Student: What is the starting design, and how does it sit on its target?

The target, a RICIN domain-containing protein from Streptomyces fuscigenes: MSGSPQALGHILPAGTDSGAPATSAARRPGSPAQKQPAPRPGSRESTGKITGPGNVHMCLGAVGTGDQAPAGTAVELLHCSHSERLQWTMRADHTVRALGKCLDVVGAGLENNSKLQLSTCAGTDGERWAPTPDGSLQNPRSRRCLDDPAAATDIGTRVQIYDCNGLYTQHWSTPRIP

The starting antibody Fv: VH: QVQLTESGPGLVAPSQSLSITCTVSGFSLTDYNVHWVRQPPGKGLEWLVVILSDGKKYYNSALKSRLSISKDNSKSQVFLKMNSLQTDDTAMYYCARLPPFDYWGQGTTLTVSS VL: DIELTQSPATLSVTPGDSVSLSCRASQSVYRGLHWYQQKSHESPRLLIKYATTLESGIPSRFSGSGSGTDFTLSINSVETEDFGMYFCQQNLGYPLTFGGGTKLEIK

Structure prediction before any mutation:
Amino acid sequence: MSGSPQALGHILPAGTDSGAPATSAARRPGSPAQKQPAPRPGSRESTGKITGPGNVHMCLGAVGTGDQAPAGTAVELLHCSHSERLQWTMRADHTVRALGKCLDVVGAGLENNSKLQLSTCAGTDGERWAPTPDGSLQNPRSRRCLDDPAAATDIGTRVQIYDCNGLYTQHWSTPRIP
Amino acid sequence: QVQLTESGPGLVAPSQSLSITCTVSGFSLTDYNVHWVRQPPGKGLEWLVVILSDGKKYYNSALKSRLSISKDNSKSQVFLKMNSLQTDDTAMYYCARLPPFDYWGQGTTLTVSS
Amino acid sequence: DIELTQSPATLSVTPGDSVSLSCRASQSVYRGLHWYQQKSHESPRLLIKYATTLESGIPSRFSGSGSGTDFTLSINSVETEDFGMYFCQQNLGYPLTFGGGTKLEIK
């Protein structure tokens, strides 16, 4: 099943310019699983499901079973459940992690429709995702956003990067601490 | 407090240009998308244009030849310009953030009349 | 363009009635549909986002249902403060579009 881009024909490559690049400082977590100290302002970690686009019935997940996932594991929209494969940690270093691995673009891709996988966390900009208040997750290296290519509720949809456009297909609900 | 406030000329003659400003507070234009929506008297809502937080823009294709949008992030202002005004451009003009549009300005009325 | 058709155009009710307002899309918008209330001389107010999610601060008598092409806004036991216009809006594709509105008025 290929994830063809389903940007509707009304999404125009406008005469917009891309803003200046933003580079986040990388941070490596080395702490064991323990009760964390009170988070610093603007420096929070949270774990939970990533649902979307814009609904609580579809969860971003690492394909497969069990509590381990090799590097290269595909990331798809799956039925929400209590599985650890649906648990994502939003890290202060801007990585988004499941099963100890980082959400990343297959093959270091930069182009629209590049698919996502879990990768061994290496501290590169390809593993970083900047959340925005509208629910978008921007990948600074590609300057593209996490995207649901089918605008779909279809289980098994491979998620991708696509030009950031502010549309429903790029609106995700991510975990946060109240 | 999240707030959007529109300001504009009120009355404009046909064939002139509209310039209206949306001033925002309580959030940054580098974090939120801002849209313009209009409502002719007694009618429904018509989406016009968006400027995304990163500066990308998308236009209602029916009006694209007459619209432009820009912003000044440091002043927290978004600017709408519409050229070649006609009487059927008479409407309330709103700015709103995101969608779903969780905050709207109170609107500014434009009347296009000779 | 994705057209949103709201029906009925006008709904006349007595306070205490329960009502349903329809919005139909010309093509699937999945769950990318939102509902707004607009009272006379006021800006629109977000009620329901993503077809079914109640916005914070909105009374629980409001609810939304549907996905794809057929959507419903329900008001259980209408109160006098609920009279006004109701619009649906999609953000699946540009141009973003609104329905024509349903006027909820006192009978």

Tutor: All structures and binding outcomes here are computed, not measured. Numbering is sequential along each chain, and residues without a VH or VL label are the target's. The Fv sits mostly on loops, with VH against Pro133, Asp134 and Asn165. VL gathers around Tyr168 and reaches Ala150, Leu167 and His171.

Student: VH Tyr32 rests against Pro133. What does the substitution Tyr32 to Arg do?

Tutor: The modelled interaction gets much weaker, and no reliable pose emerges. A flat ring probably suits proline's nonpolar surface better than a flexible, charged chain.

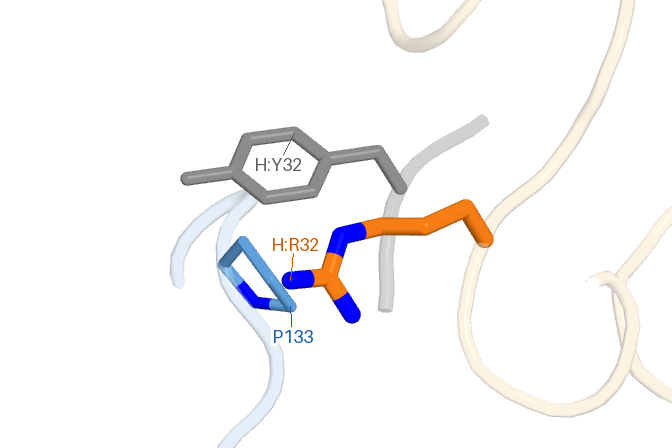
VH Tyr32 to Arg near Pro133, with the old side chain gray, the new one orange and target residues blue. Each close-up shows one of several predicted models, with close polar atoms joined by dashes; the text goes by what most predictions agree on, which may be fewer bonds.

Student: What about VL Tyr30 to Lys with VL Gly32 to Ala? The tyrosine hydrogen-bonds to Ala150's backbone and contacts Ala151, while the glycine grazes Tyr168.

Tutor: This candidate is predicted to bind better and becomes the current lead. VL Lys30 hydrogen-bonds to Ala151's backbone, and VL Ala32 sits against Tyr168. The added methyl may fill a small gap, though either substitution could be responsible.

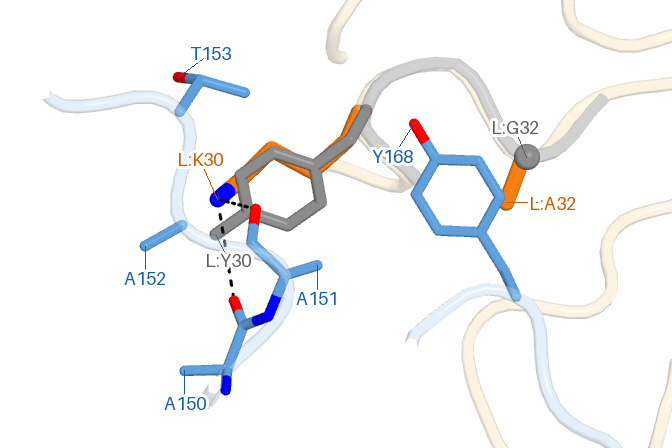
VL Tyr30 to Lys and Gly32 to Ala, with Ala150, Ala151 and Tyr168.

Student: VH Asp31 touches Pro133, and VH Leu52 touches Asn165. Suppose we make Asp31 to Gln and Leu52 to Ser?

Tutor: Predicted binding is far worse. VH Gln31 still reaches Pro133, but VH Ser52 makes no lasting contact, so the loss of leucine's bulk is the likelier cause.

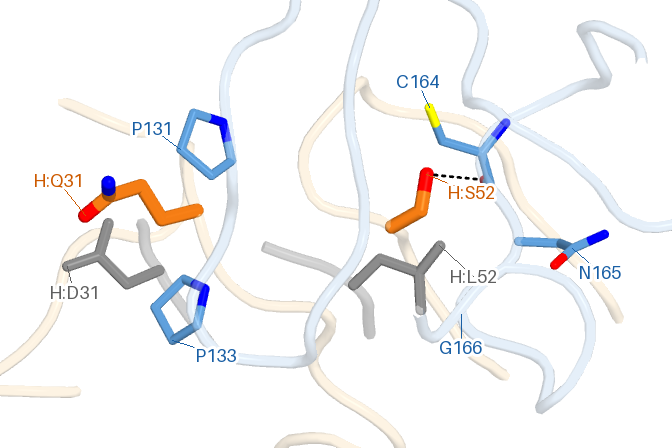
VH Asp31 to Gln and Leu52 to Ser, with Pro133 and Asn165.

Student: And VL Tyr50 to Gln with VL Tyr94 to Leu? The first lies against Gly54 and Tyr168 and hydrogen-bonds to His171. The second contacts Leu167 and hydrogen-bonds to Asn165's backbone.

Tutor: The modelled interaction weakens sharply, leaving no trustworthy pose. Both rings disappear together, so their separate effects are unclear.

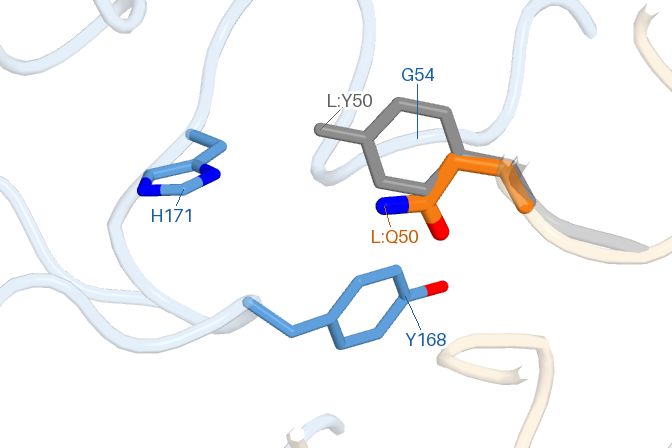
VL Tyr50 to Gln, overlaid on the earlier pose, with Gly54, Tyr168 and His171.

Student: VH Pro99 skims Gly166 and His171, and VL Lys30 bonds to Ala151's backbone. How do Pro99 to His and Lys30 to Tyr fare?

Tutor: Predicted binding is about the same, so the current lead stays. The pose moves, VH His99 brushes Asp134 and His171, and VL Tyr30 touches Ala151 without the hydrogen bond. That bond may be dispensable, unless the substitutions offset each other.

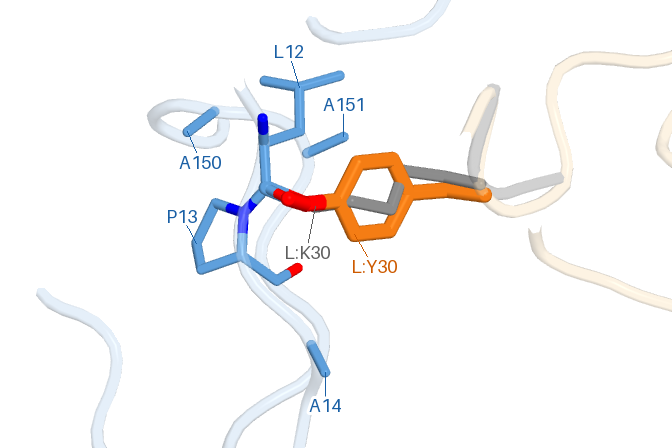
VL Lys30 to Tyr, with the old binder overlaid on the new pose, near Ala150 and Ala151.

Student: What of VH Ser53 to Phe with VL Gly93 to Glu? The serine has no stable contact, and the glycine only grazes Leu167.

Tutor: The modelled interaction gets stronger, making this the current lead. VH Phe53 lies against Thr132, Gln138 and Cys164, while VL Glu93 still only grazes Leu167. The pose adjusts, and VL Arg31 leaves Asn55. The ring plausibly helps by covering surface that serine cannot reach, but its effect isn't isolated.

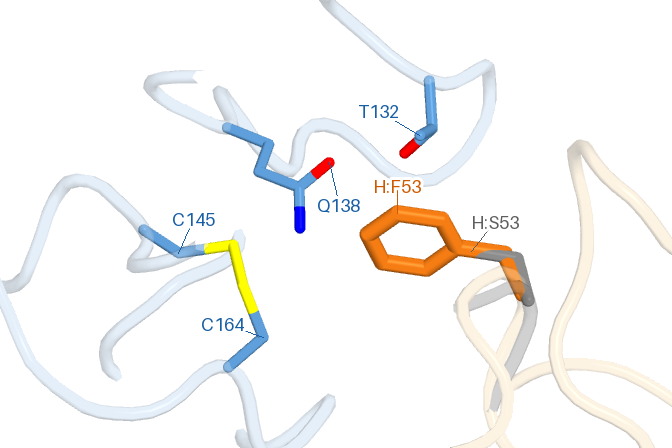
VH Ser53 to Phe, with the old binder overlaid on the new pose, near Thr132, Gln138 and Cys164.

Student: Suppose VH Phe53 to Ser removes that ring, alongside VL Leu92 to Lys, where the leucine brushes Ala151, Leu167 and Tyr168?

Tutor: That candidate is predicted to bind much worse. The pose changes, VH Ser53 loses the patch, and VL Lys92 keeps the same faint contacts. This fits a useful role for the ring, although the new charge could also hurt.

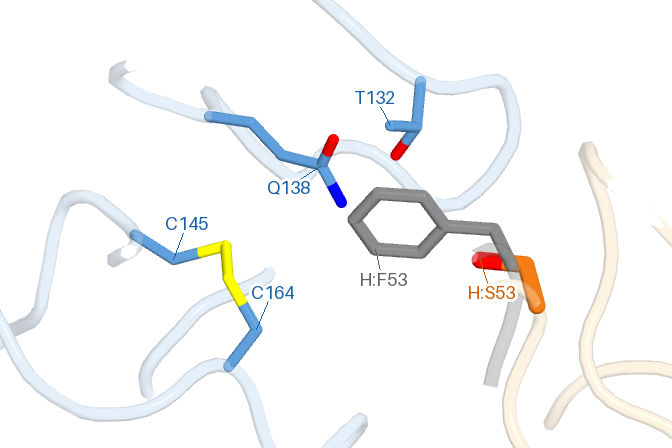
VH Phe53 to Ser, with Thr132, Gln138 and Cys164.

Student: What about VH Pro99 to Thr alone, at that light contact with Gly166 and His171?

Tutor: Predicted binding improves, and this becomes the current lead. VH Thr99 skims the same residues in a shifted pose, so the contacts don't explain the gain. Perhaps the loop settles differently without proline's constraint.

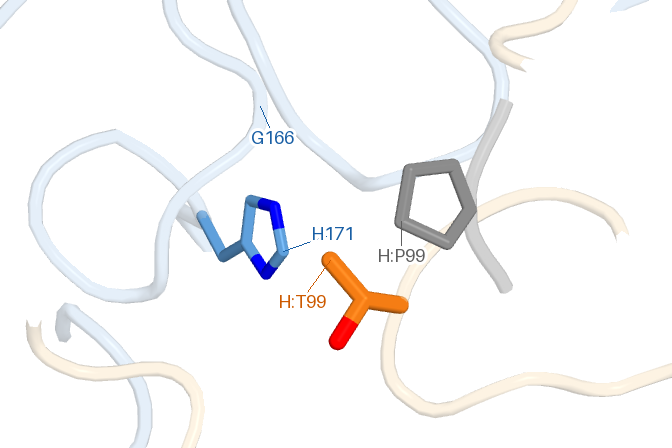
VH Pro99 to Thr, with Gly166 and His171.

Student: VH Asn33 lightly touches Asp134 and Gly166, and VL Tyr50 contacts Gly54, Tyr168 and His171. What follows from Asn33 to Asp and Tyr50 to Ala?

Tutor: The modelled interaction gets weaker. VH Asp33 puts a negative charge near Asp134, and VL Ala50 scarcely reaches Tyr168. The pose moves, and VL Asn91 no longer rests on Tyr168. Repulsion, lost packing or both could be the cause.

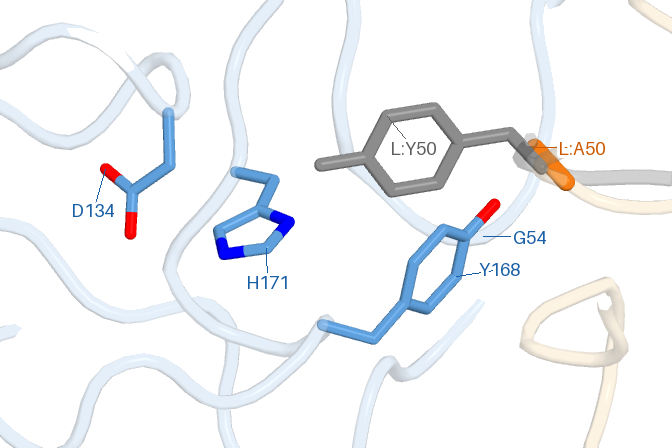
VL Tyr50 to Ala, with Gly54, Asp134, Tyr168 and His171.

Student: How about VH Tyr58 to Val with VH Thr99 to His? The tyrosine hydrogen-bonds to Cys164's backbone and contacts Asn165, while the threonine skims Gly166 and His171.

Tutor: The pair is predicted to bind far worse. VH Val58 has no lasting contact, VH His99 brushes Asp134 and His171, and VH Leu52 loses Cys164. Valine probably lacks the reach as well as the hydroxyl, but giving up the threonine may also cost something.

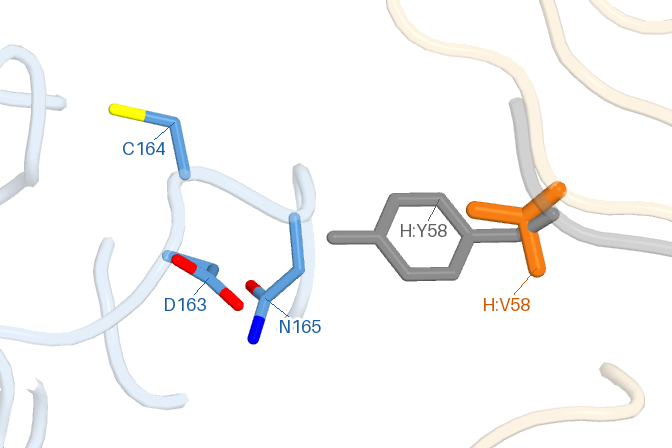
VH Tyr58 to Val, with Asp163, Cys164 and Asn165.

Student: VH Leu52 sits on Cys164 and Asn165, and VL Ala32 on Tyr168. What happens with Leu52 to Ser and Ala32 to Met?

Tutor: Predicted binding falls steeply, and no dependable pose appears. Serine may leave a gap while methionine crowds Tyr168.

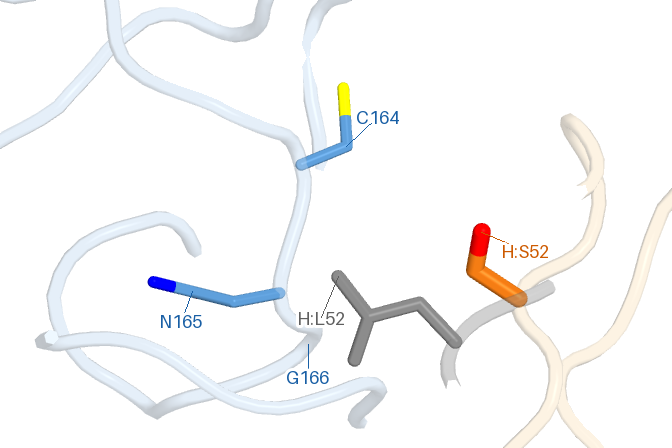
VH Leu52 to Ser, with Cys164, Asn165 and Gly166.

Student: And VH Tyr32 to Leu with VL Ala32 to Gln, at the contacts with Pro133 and Tyr168 respectively?

Tutor: The modelled interaction is much weaker, again without a credible pose. Leucine may be a poor stand-in for the ring, or glutamine too large beside Tyr168.

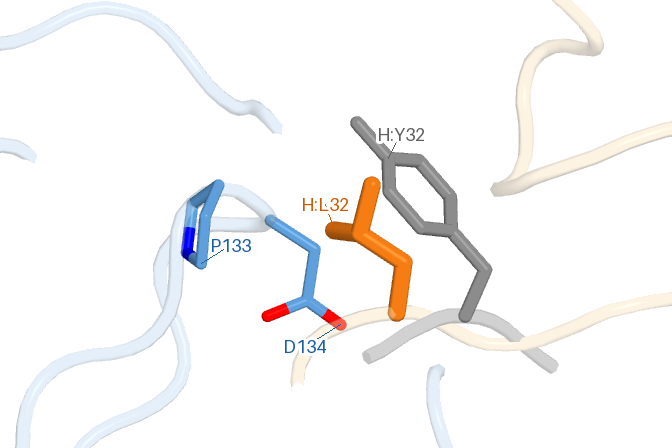
VH Tyr32 to Leu, with Pro133 and Asp134.

Student: In the current lead, VL Arg31 touches both Asn55 and Tyr168. What does Arg31 to Val do?

Tutor: Predicted binding hardly changes, and the current lead stands. Valine keeps only the Tyr168 contact, suggesting that the charge and the reach to Asn55 add little.

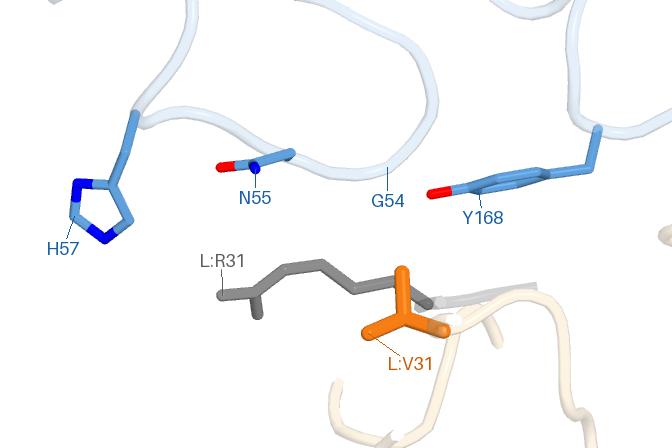
VL Arg31 to Val, with Asn55 and Tyr168.

Student: What about VL Ala32 to Val alone, against Tyr168?

Tutor: It is predicted to bind worse. Valine still touches Tyr168, but VL Arg31 and VL Asn91 lose their contacts there, including the latter's backbone hydrogen bond. New contacts from VH Lys56 to Asp163 and VH Thr99 to Gly166 don't compensate. The branched side chain seems too bulky for this space.

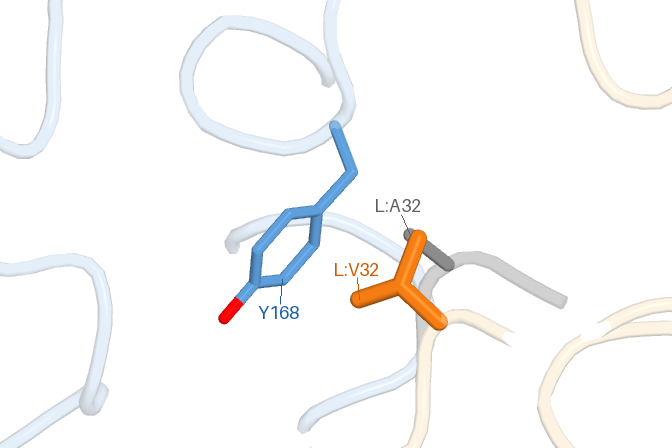
VL Ala32 to Val, with Tyr168.

Student: VL Tyr94 bonds to Asn165's backbone and contacts Leu167. How does Tyr94 to Phe compare?

Tutor: The modelled interaction stays about level, so the substitution isn't kept. The ring rests on Asn165 and Leu167 without the hydrogen bond, and VL Asn91 stops packing against Tyr168. The hydroxyl appears optional.

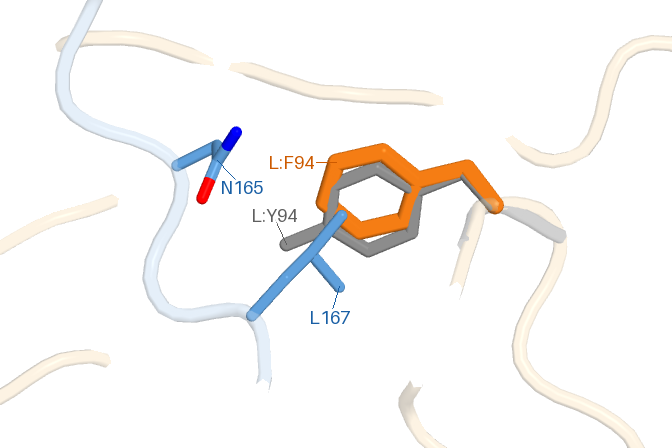
VL Tyr94 to Phe, with Asn165 and Leu167.

Student: And VL Tyr50 to Val, at the ring that contacts Gly54 and Tyr168 and bonds to His171?

Tutor: Predicted binding is roughly unchanged, and the current lead remains. The pose shifts, with valine only brushing Gly54 and Tyr168. This tyrosine seems replaceable despite its contacts, so the earlier losses involving it may owe more to the accompanying substitutions.

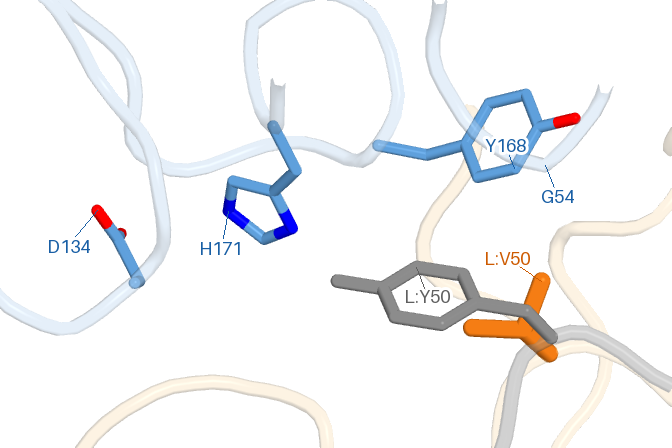
VL Tyr50 to Val, with Gly54, Tyr168 and His171.

Student: Which design comes out best overall?

Tutor: The one carrying VH Ser53 to Phe and Pro99 to Thr, plus VL Tyr30 to Lys, Gly32 to Ala and Gly93 to Glu. It is predicted to bind far better than the start, with a confidently modelled interface.

Its sequence: VH: QVQLTESGPGLVAPSQSLSITCTVSGFSLTDYNVHWVRQPPGKGLEWLVVILFDGKKYYNSALKSRLSISKDNSKSQVFLKMNSLQTDDTAMYYCARLTPFDYWGQGTTLTVSS VL: DIELTQSPATLSVTPGDSVSLSCRASQSVKRALHWYQQKSHESPRLLIKYATTLESGIPSRFSGSGSGTDFTLSINSVETEDFGMYFCQQNLEYPLTFGGGTKLEIK

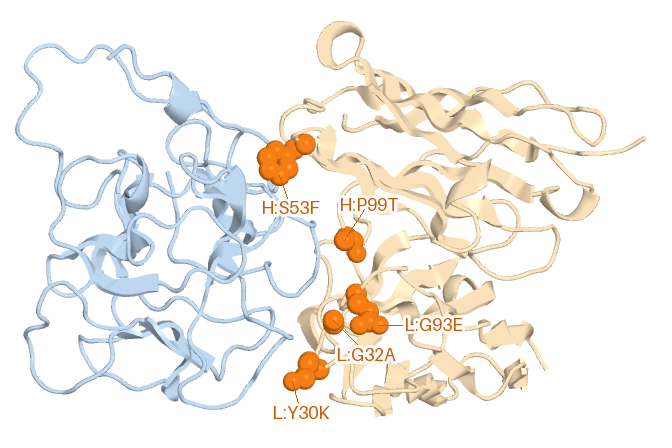
The whole final complex, with the target pale blue, the binder pale orange and side chains that differ from the start as orange spheres.

Student: So what does this target want from a binder?

Tutor: The predictions favor a ring at VH 32 against Pro133, and a small side chain at VL 32, where alanine fits beside Tyr168 and the neighboring VL Asn91 backbone bond holds. Threonine is preferred to proline at VH 99.

Paired substitutions point, less firmly, to VH Leu52, Phe53 and Tyr58 covering the surface around Cys164 and Asn165. A ring at VL 94, with or without its hydroxyl, suits Leu167. VL 31 and VL 50 each tolerate valine.

The predictions argue against arginine at VH 32, extra bulk at VL 32 and, more tentatively, shrinking those VH side chains or placing a negative charge beside Asp134.